The target is a bacterial leucine-rich repeat domain-containing protein.

Target sequence: MNSNRIKVTLYNRTFKEIDQSDFTRITEGLFSNRDDIVEVAFPDGVETIGFNAFENCRRLEKVEFPESLKSIESEAFINCTSLKEADYGSNVKVAPDAFKGCINL

Starting minibinder sequence: SKPFEEMSKRERYELSQAFKREYGPALEQLTIRQGRRVIEGMRKSGMSPRKLAFHRDIILSIVSSSSNGSRDNQ

Predicted complex (target, then binder):
């Protein structure tokens, strides 16, 4: 059983689980320019959402943040124009431009 | 020339984009199992653990989203 899987819902209703080697950091640019991702959930243990990790994910509507989250880095969700819900904890350090262009947030 | 462990966030981002541009098309043709074999080859070639984890995550994100090759969740 892999506890370090990123859960991804695609716009065609396909559900995917992506193994993650470094379970504390979402790699810089990992999902940049993905037009197919609608929802993402991170496993417990993820502490950092990396630089530009979800850059231009224009169909992304919802992100489920784990309790372990400590940081959302610069431009992590830049131009996620469909993002409606991104509830992170009050103790999370969020870069000022992390949600730049999230016009529906 | 800079060791992976000394790269900035911007440099790692640029590396991820360059890797996807160069290898993405080929990786999109692979099954998840074939992708894991590529990753094992990188591990056996002596790639550092952090550099390997970086590339493994990108490879798996690509092969897992492929509609033609993603039959197998191994």
């Amino acid at each position: 059983m892999n506890s370090n899987r990123i859960k991804v819902t695609l716009y065609n209703r396909t559900f995917k689980e992506i193994d993650q080697s470094d379970f504390t950091r979402i790699t810089e640019g990992l999902f940049s320019n993905r037009d197919d991702i609608v929802e993402v959930a991170f496993p417990d243990g993820v502490e950092t959402i990396g630089f530009n990790a979800f850059e231009n994910c224009r169909r992304l509507e919802k992100v489920e943040f784990p309790e372990s989250l400590k940081s959302i880095e610069s431009e992590a969700f830049i131009n996620c124009t469909s993002l409606k819900e991104a509830d992170y904890g009050s103790n999370v350090k969020v870069a000022p431009d992390a949600f730049k262009g999230c016009i529906n947030l | 020339s800079k060791p992976f462990e000394e790269m900035s966030k911007r440099e790692r981002y640029e590396l991820s984009q360059a890797f996807k541009r160069e290898y993405g098309p080929a990786l999109e043709q692979l099954t998840i199992r074939q992708g894991r074999r590529v990753i094992e080859g990188m591990r056996k070639s002596g790639m550092s653990p952090r550099k390997l984890a970086f590339h493994r995550d990108i490879i798996l994100s690509i092969v897992s989203s492929s509609s033609n090759g993603s039959r197998d969740n191994q």

All the structures and binding outcomes described here are computed predictions, and none has been measured.

What happens when the binder takes the mutation Tyr13Phe in its first helix? It ranks worse than the starting design, which remains the incumbent. Tyr13 lies against the target's Glu28, Gly29, Phe51 and Asn52 and hydrogen bonds to its Glu55. Phenylalanine keeps the ring but lacks the hydroxyl, and the variant cannot be placed reliably on the target, which suggests that this bond helps to locate the helix.

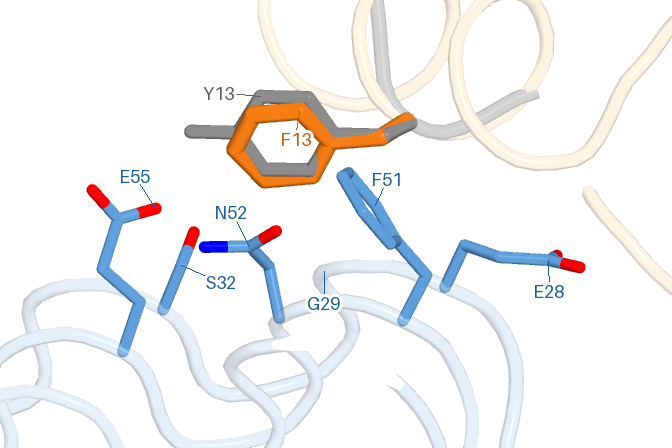
Tyr13Phe, with the old side chain gray, the new one orange, and target residues including Glu28, Phe51, Asn52 and Glu55 blue. Each close-up shows one of several predicted models, with close polar atoms joined by dashes; the discussion ignores those that don't recur across predictions.

How does Lys20Arg, further along the same helix, compare? It is a far poorer predicted binder. Lys20 hydrogen bonds to a target loop, at Ser32 and the backbone of Gly29 and Leu30, whereas the arginine variant has no dependable binding position. The charge is unchanged, so shape probably matters: a compact ammonium group may fit among these oxygens where a broad, flat guanidinium cannot.

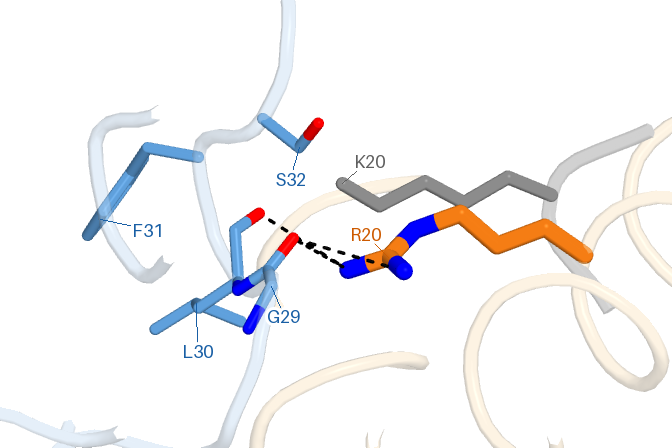
Lys20Arg beside the target's Gly29, Leu30, Phe31 and Ser32.

And if the mutation is Tyr13Ser? The design ranks far worse, and its placement is uncertain. Serine has a hydroxyl, but it is too short to put it where tyrosine does, by the target's Glu55, or to cover the surface around Phe51. Taken with the phenylalanine result, this implies that both ring and hydroxyl contribute.

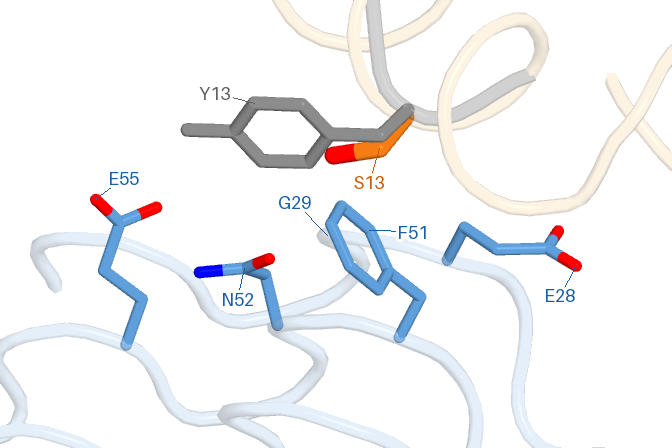
Tyr13Ser laid onto the incumbent's pose, near target residues Glu28, Gly29, Phe51, Asn52 and Glu55.

What comes of pairing Lys9Ser in the first helix with Asp57Asn in the third? The modelled interface improves, and both mutations pass into a new incumbent. At binder position 9, a salt bridge to the target's Glu73 becomes a hydrogen bond, contact with its Phe51 persists, and a positive charge near its Arg25 disappears. At position 57, hydrogen bonds to target Ser21 give way to bonds with Gln20 and Thr27, and the binder's Ile58 also settles against Thr27. Relief of repulsion and a better seating of the third helix are both plausible causes, but this round cannot separate them.

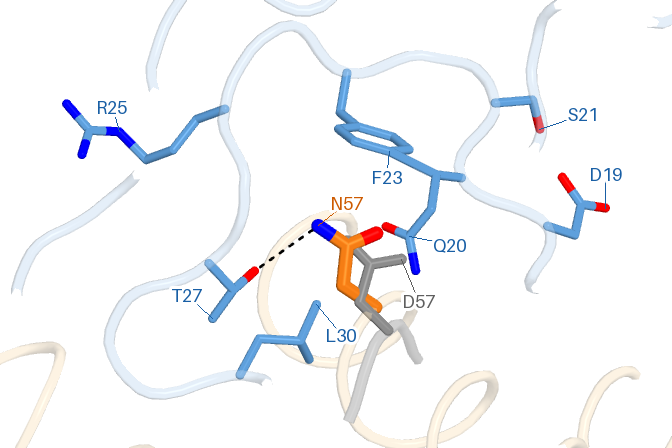
Asp57Asn among target residues including Gln20, Ser21, Phe23 and Thr27.

Does Ser70Asp, in the binder's tail, make a difference? The ranking is essentially unchanged, and the incumbent stays. Neither side chain holds a lasting contact with the target, so the added charge has no evident partner. The binder's Ser61 comes to rest on target Leu30, without a clear benefit.

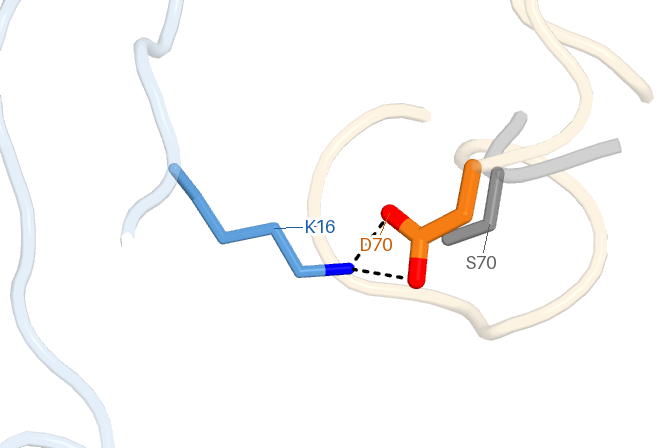
Ser70Asp, shown with the target's Lys16.

What does Ser9Pro do? It gives neither a predicted gain nor a loss, so serine is kept. Proline still meets the target's Phe51 but gives up the hydrogen bond to Glu73, which therefore looks dispensable. Position 9 is at the start of the binder's first helix, where proline is generally easier to accommodate than in the middle.

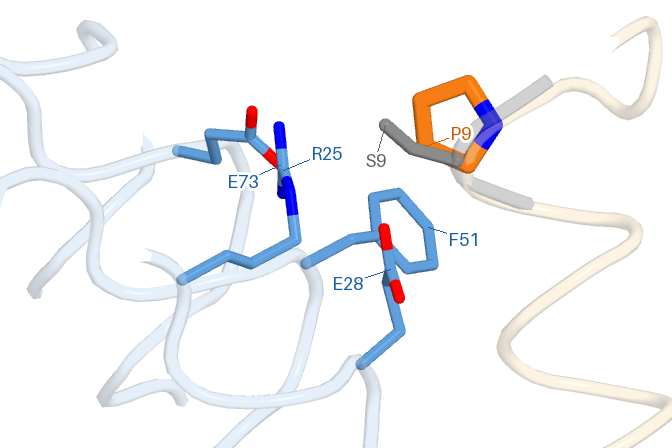
Ser9Pro near the target's Arg25, Glu28, Phe51 and Glu73.

How do Lys20Thr and Leu60Ser fare together? They bring a large predicted loss, with no trustworthy arrangement of the complex. Threonine probably cannot reach the target backbone at Gly29 and Leu30 as lysine does, and serine removes most of the third-helix side chain that leans on target Asp19. Either could be responsible, although Lys20Arg has already shown that position 20 is sensitive.

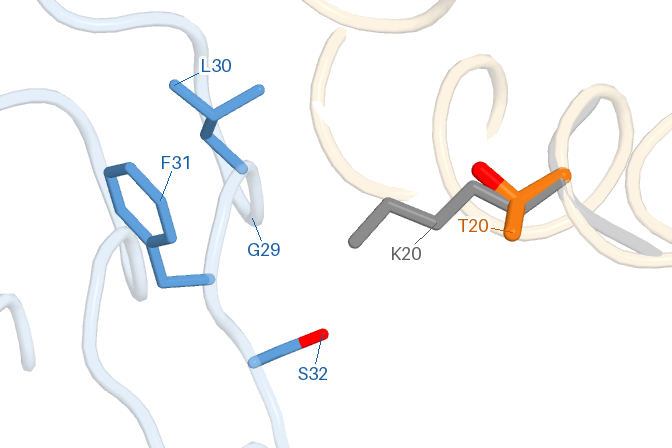
Lys20Thr superimposed on the incumbent's pose, beside target residues Gly29 to Ser32.

Where does Ser16Met, in the first helix, leave the design? It is predicted to bind far more weakly. Serine hydrogen bonds to the backbone of target Glu28, and methionine exchanges that bond for contact with Thr27, Gly29 and Leu30. The binder's Ser9 picks up target Glu28, but its Gln17 loses a bond to the Gly29 backbone and its Ile58 leaves Thr27. The longer side chain seems to disturb a close fit, so touching more of the target need not help.

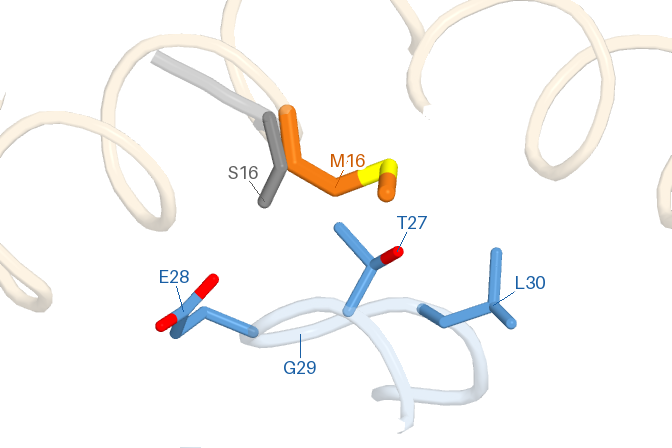
Ser16Met against the target's Thr27, Glu28, Gly29 and Leu30.

What about Ile58Asn in the third helix? The modelled interface deteriorates sharply. Isoleucine rests on the target's Thr27, while asparagine only grazes its Leu30. Although binder Ser61 gains contact with Leu30, the binder's Asn57 and Gln17 lose their bonds to target Thr27 and Gly29, and its Tyr13 parts from Glu28. A nonpolar side chain here appears to support the seating of both helices on this loop.

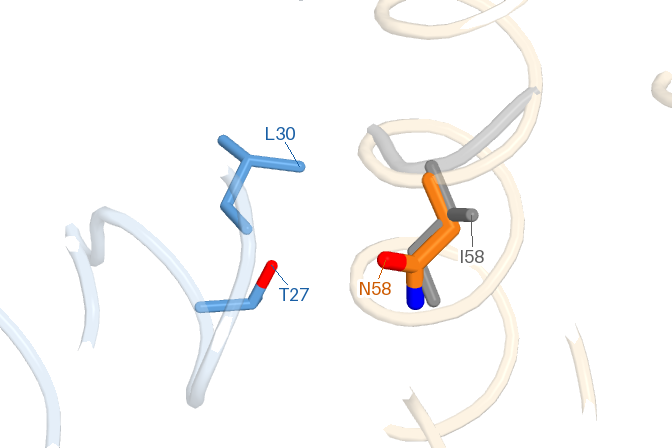
Ile58Asn with target residues Thr27 and Leu30.

What follows from Ser8Thr together with Ser16Asn? The pair ranks worse. Binder position 8, in a loop, has no persistent target contact before or after. Asn16 preserves the bond to the backbone of target Glu28, but its neighbour Gln17 loses its bonds to the target's Gly29 and Ser32. Extra bulk at position 16 is the likelier cause, though the mutations are not tested apart.

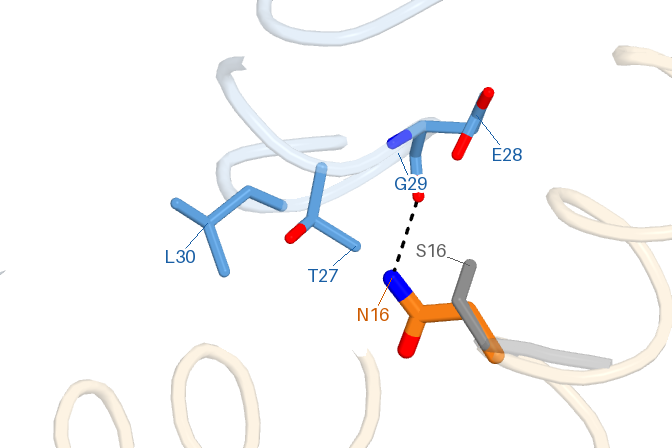
Ser16Asn alongside the target loop from Thr27 to Leu30.

And Ser16Leu combined with Ser66Trp? This is a far poorer predicted binder, and its position on the target is unresolved. Leucine's side chain cannot make serine's bond to the backbone of target Glu28, and it may crowd the loop. Tryptophan also adds considerable bulk where the binder's Ser66 merely brushes target Lys16. The blame cannot be divided, but the result fits a preference for a small residue at position 16.

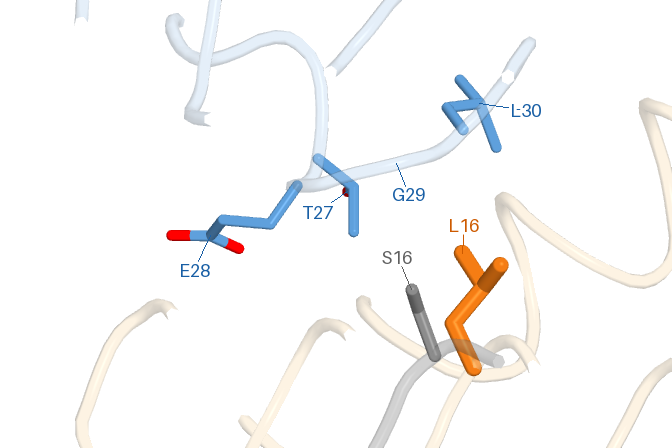
Ser16Leu laid onto the incumbent's pose, with the target's Thr27, Glu28, Gly29 and Leu30.

How does the design respond to Asn57Ala? It ranks about level with the incumbent, which keeps its asparagine. Alanine gives up the hydrogen bonds to the target's Gln20 and Thr27 and only skims those residues and Leu30. Such bonds may add little overall, since polar groups must shed water to form them. If position 57 contributed to the earlier gain, removing aspartate may have mattered more than adding asparagine.

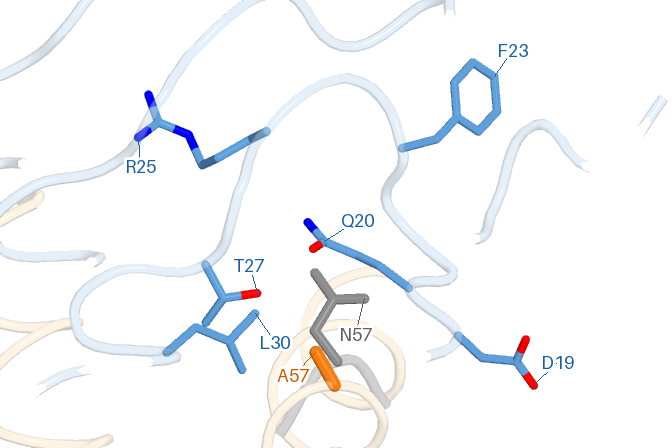
Asn57Ala near target residues including Gln20, Thr27 and Leu30.

What is the effect of Gln17Tyr in the first helix? The variant is predicted to bind more weakly. Glutamine hydrogen bonds to the target's Ser32 and the backbone of its Gly29, while tyrosine finds no stable partner. A flexible amide apparently suits this polar edge better than a rigid ring, and a new contact between binder Ser61 and target Leu30 does not make up the difference.

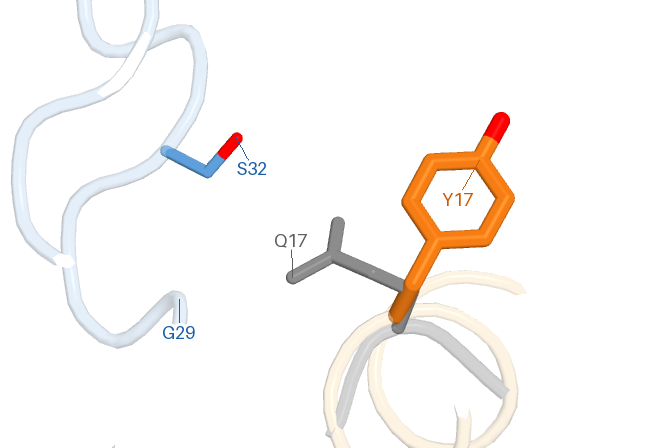
Gln17Tyr beside the target's Gly29 and Ser32.

Suppose Arg10Val and Phe54Arg are made together: what then? The design ranks far worse, and no convincing complex emerges. In the incumbent, Arg10 of the first helix lies along target Phe51, and Phe54 of the third covers target Thr27. Valine has less reach, while arginine at position 54 replaces an aromatic face with a positive charge in the vicinity of the target's Arg25. Either change, or both, could account for the loss.

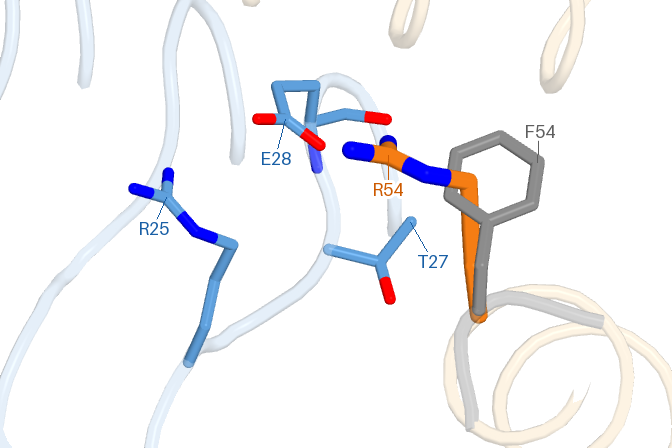
Phe54Arg overlaid on the incumbent's pose, with target residues Arg25, Thr27 and Glu28.

How does Ser9His turn out? It is a predicted loss. Histidine keeps contact with the target's Phe51 and drops the bond to Glu73, but proline does the same at no cost. The difference may lie nearby, where the binder's Arg10 now loses Phe51, as if displaced by the histidine ring. The third helix adjusts too, with Asn57 shifting from target Gln20 toward Thr27 and Ser61 meeting target Leu30.

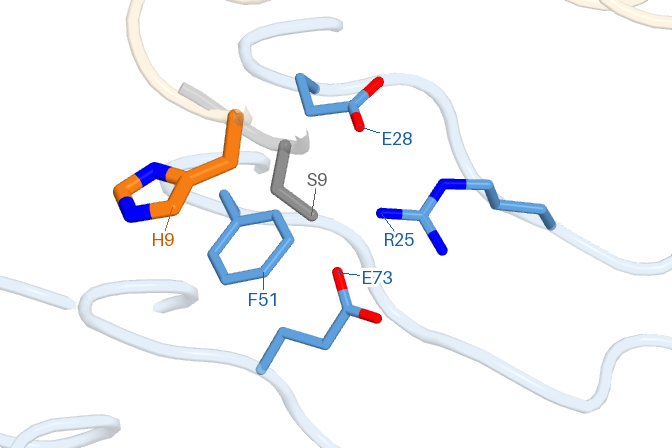
Ser9His among the target's Arg25, Glu28, Phe51 and Glu73.

What happens with Arg37Gln in the second helix and Arg50Ala in the third? Predicted binding is much the same, and neither mutation is adopted. These positions do not engage the target steadily in either form. Elsewhere, binder Asn57 trades close contact with target Gln20 for Leu30, and the salt bridge from binder Arg36 to target Asp19 disappears, which hints that this bridge is not essential.

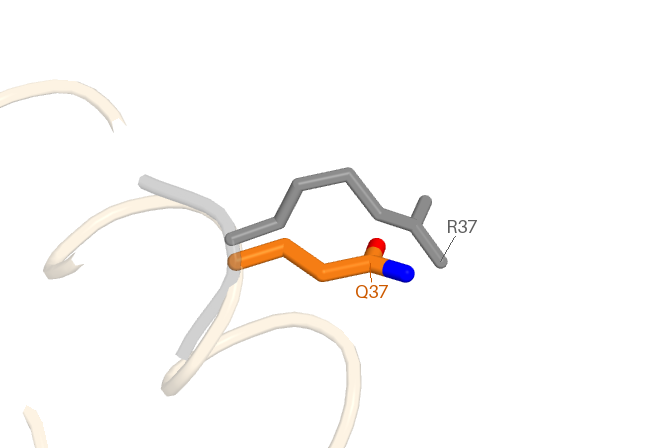
Arg37Gln, with no target residue close enough to be drawn.

What does Ser61Thr bring to the third helix? The design is a better predicted binder and becomes the incumbent. Serine makes only glancing contact with the target's Ile18, Leu30, Phe31 and Arg34, whereas threonine nestles against Ile18, Leu30 and Phe31. Its added methyl group probably fills a small gap over these hydrophobic side chains.

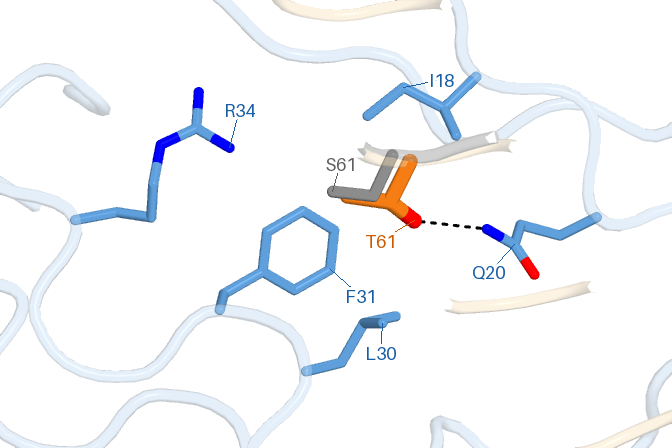
Ser61Thr facing target residues including Ile18, Leu30, Phe31 and Arg34.

Does Gly35Ala, in the second helix, move the ranking? It stays about where it is, and glycine is retained. Alanine generally favors a helix more than glycine does, but neither has sustained contact with the target here. Binder Lys20 gains packing against target Leu30, and binder Arg56 a hydrogen bond to target Ser21, yet these yield no clear predicted gain.

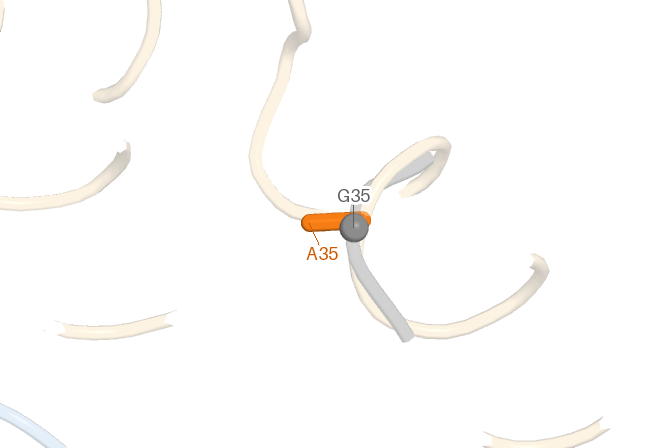
Gly35Ala, with no target residue near enough to appear.

How does Ser65Leu, at the end of the third helix, compare? It is predicted to bind far more tightly and takes over as the incumbent. Serine offers a hydrogen bond to the target's Arg34. Leucine gives that up and fits among the target's Val8, Lys16, Ile18, Phe31 and Arg34. The likely explanation is burial of nonpolar surface, including the hydrocarbon stems of lysine and arginine, in an extension of the patch that binder Thr61 already covers.

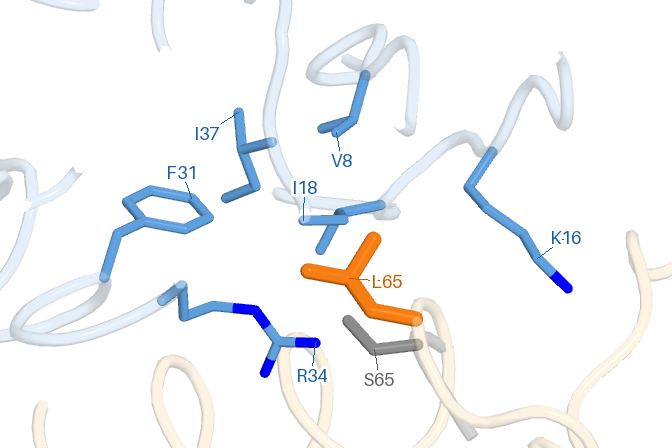
Ser65Leu with the target's Val8, Lys16, Ile18, Phe31, Arg34 and Ile37.

The best design overall carries Lys9Ser, Asp57Asn, Ser61Thr and Ser65Leu. It ranks far better than the start, and its interface is predicted with confidence.

Final sequence: SKPFEEMSSRERYELSQAFKREYGPALEQLTIRQGRRVIEGMRKSGMSPRKLAFHRNIILTIVSLSSNGSRDNQ

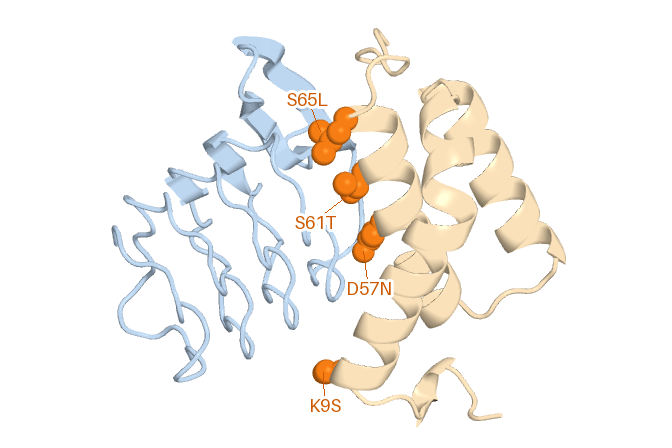
The whole final complex, with the target pale blue, the binder pale orange, and the side chains that differ from the start as orange spheres.

What, then, does this target want from a binder? The predictions favor a precise, largely polar fit between the first helix and the target loop from Glu28 to Ser32. On the binder, that means a small serine at 16 and a lysine at 20 bonding to the loop's backbone, with glutamine at 17 beside them. Tyrosine at 13 supplies both a ring against target Phe51 and a hydroxyl for target Glu55.

Along the third helix, the predictions favor nonpolar packing. The binder's Ile58, and probably its Phe54, secure the surface around target Thr27, while its Thr61 and especially Leu65 cover the hydrophobic patch formed by the target's Val8, Ile18, Leu30 and Phe31. Binder positions 9 and 57 allow more choice among compact, uncharged residues, with serine or proline at the former and asparagine or alanine at the latter.

The changes to avoid, by these predictions, are added bulk at binder position 16, trimming Tyr13, replacing Lys20 even with arginine, a polar residue at 58, and aromatic rings such as histidine at 9 or tyrosine at 17. Mutations confined to positions away from the target make little difference, and the largest predicted gain comes from placing a hydrophobic side chain where a small polar one leaves nonpolar target surface uncovered.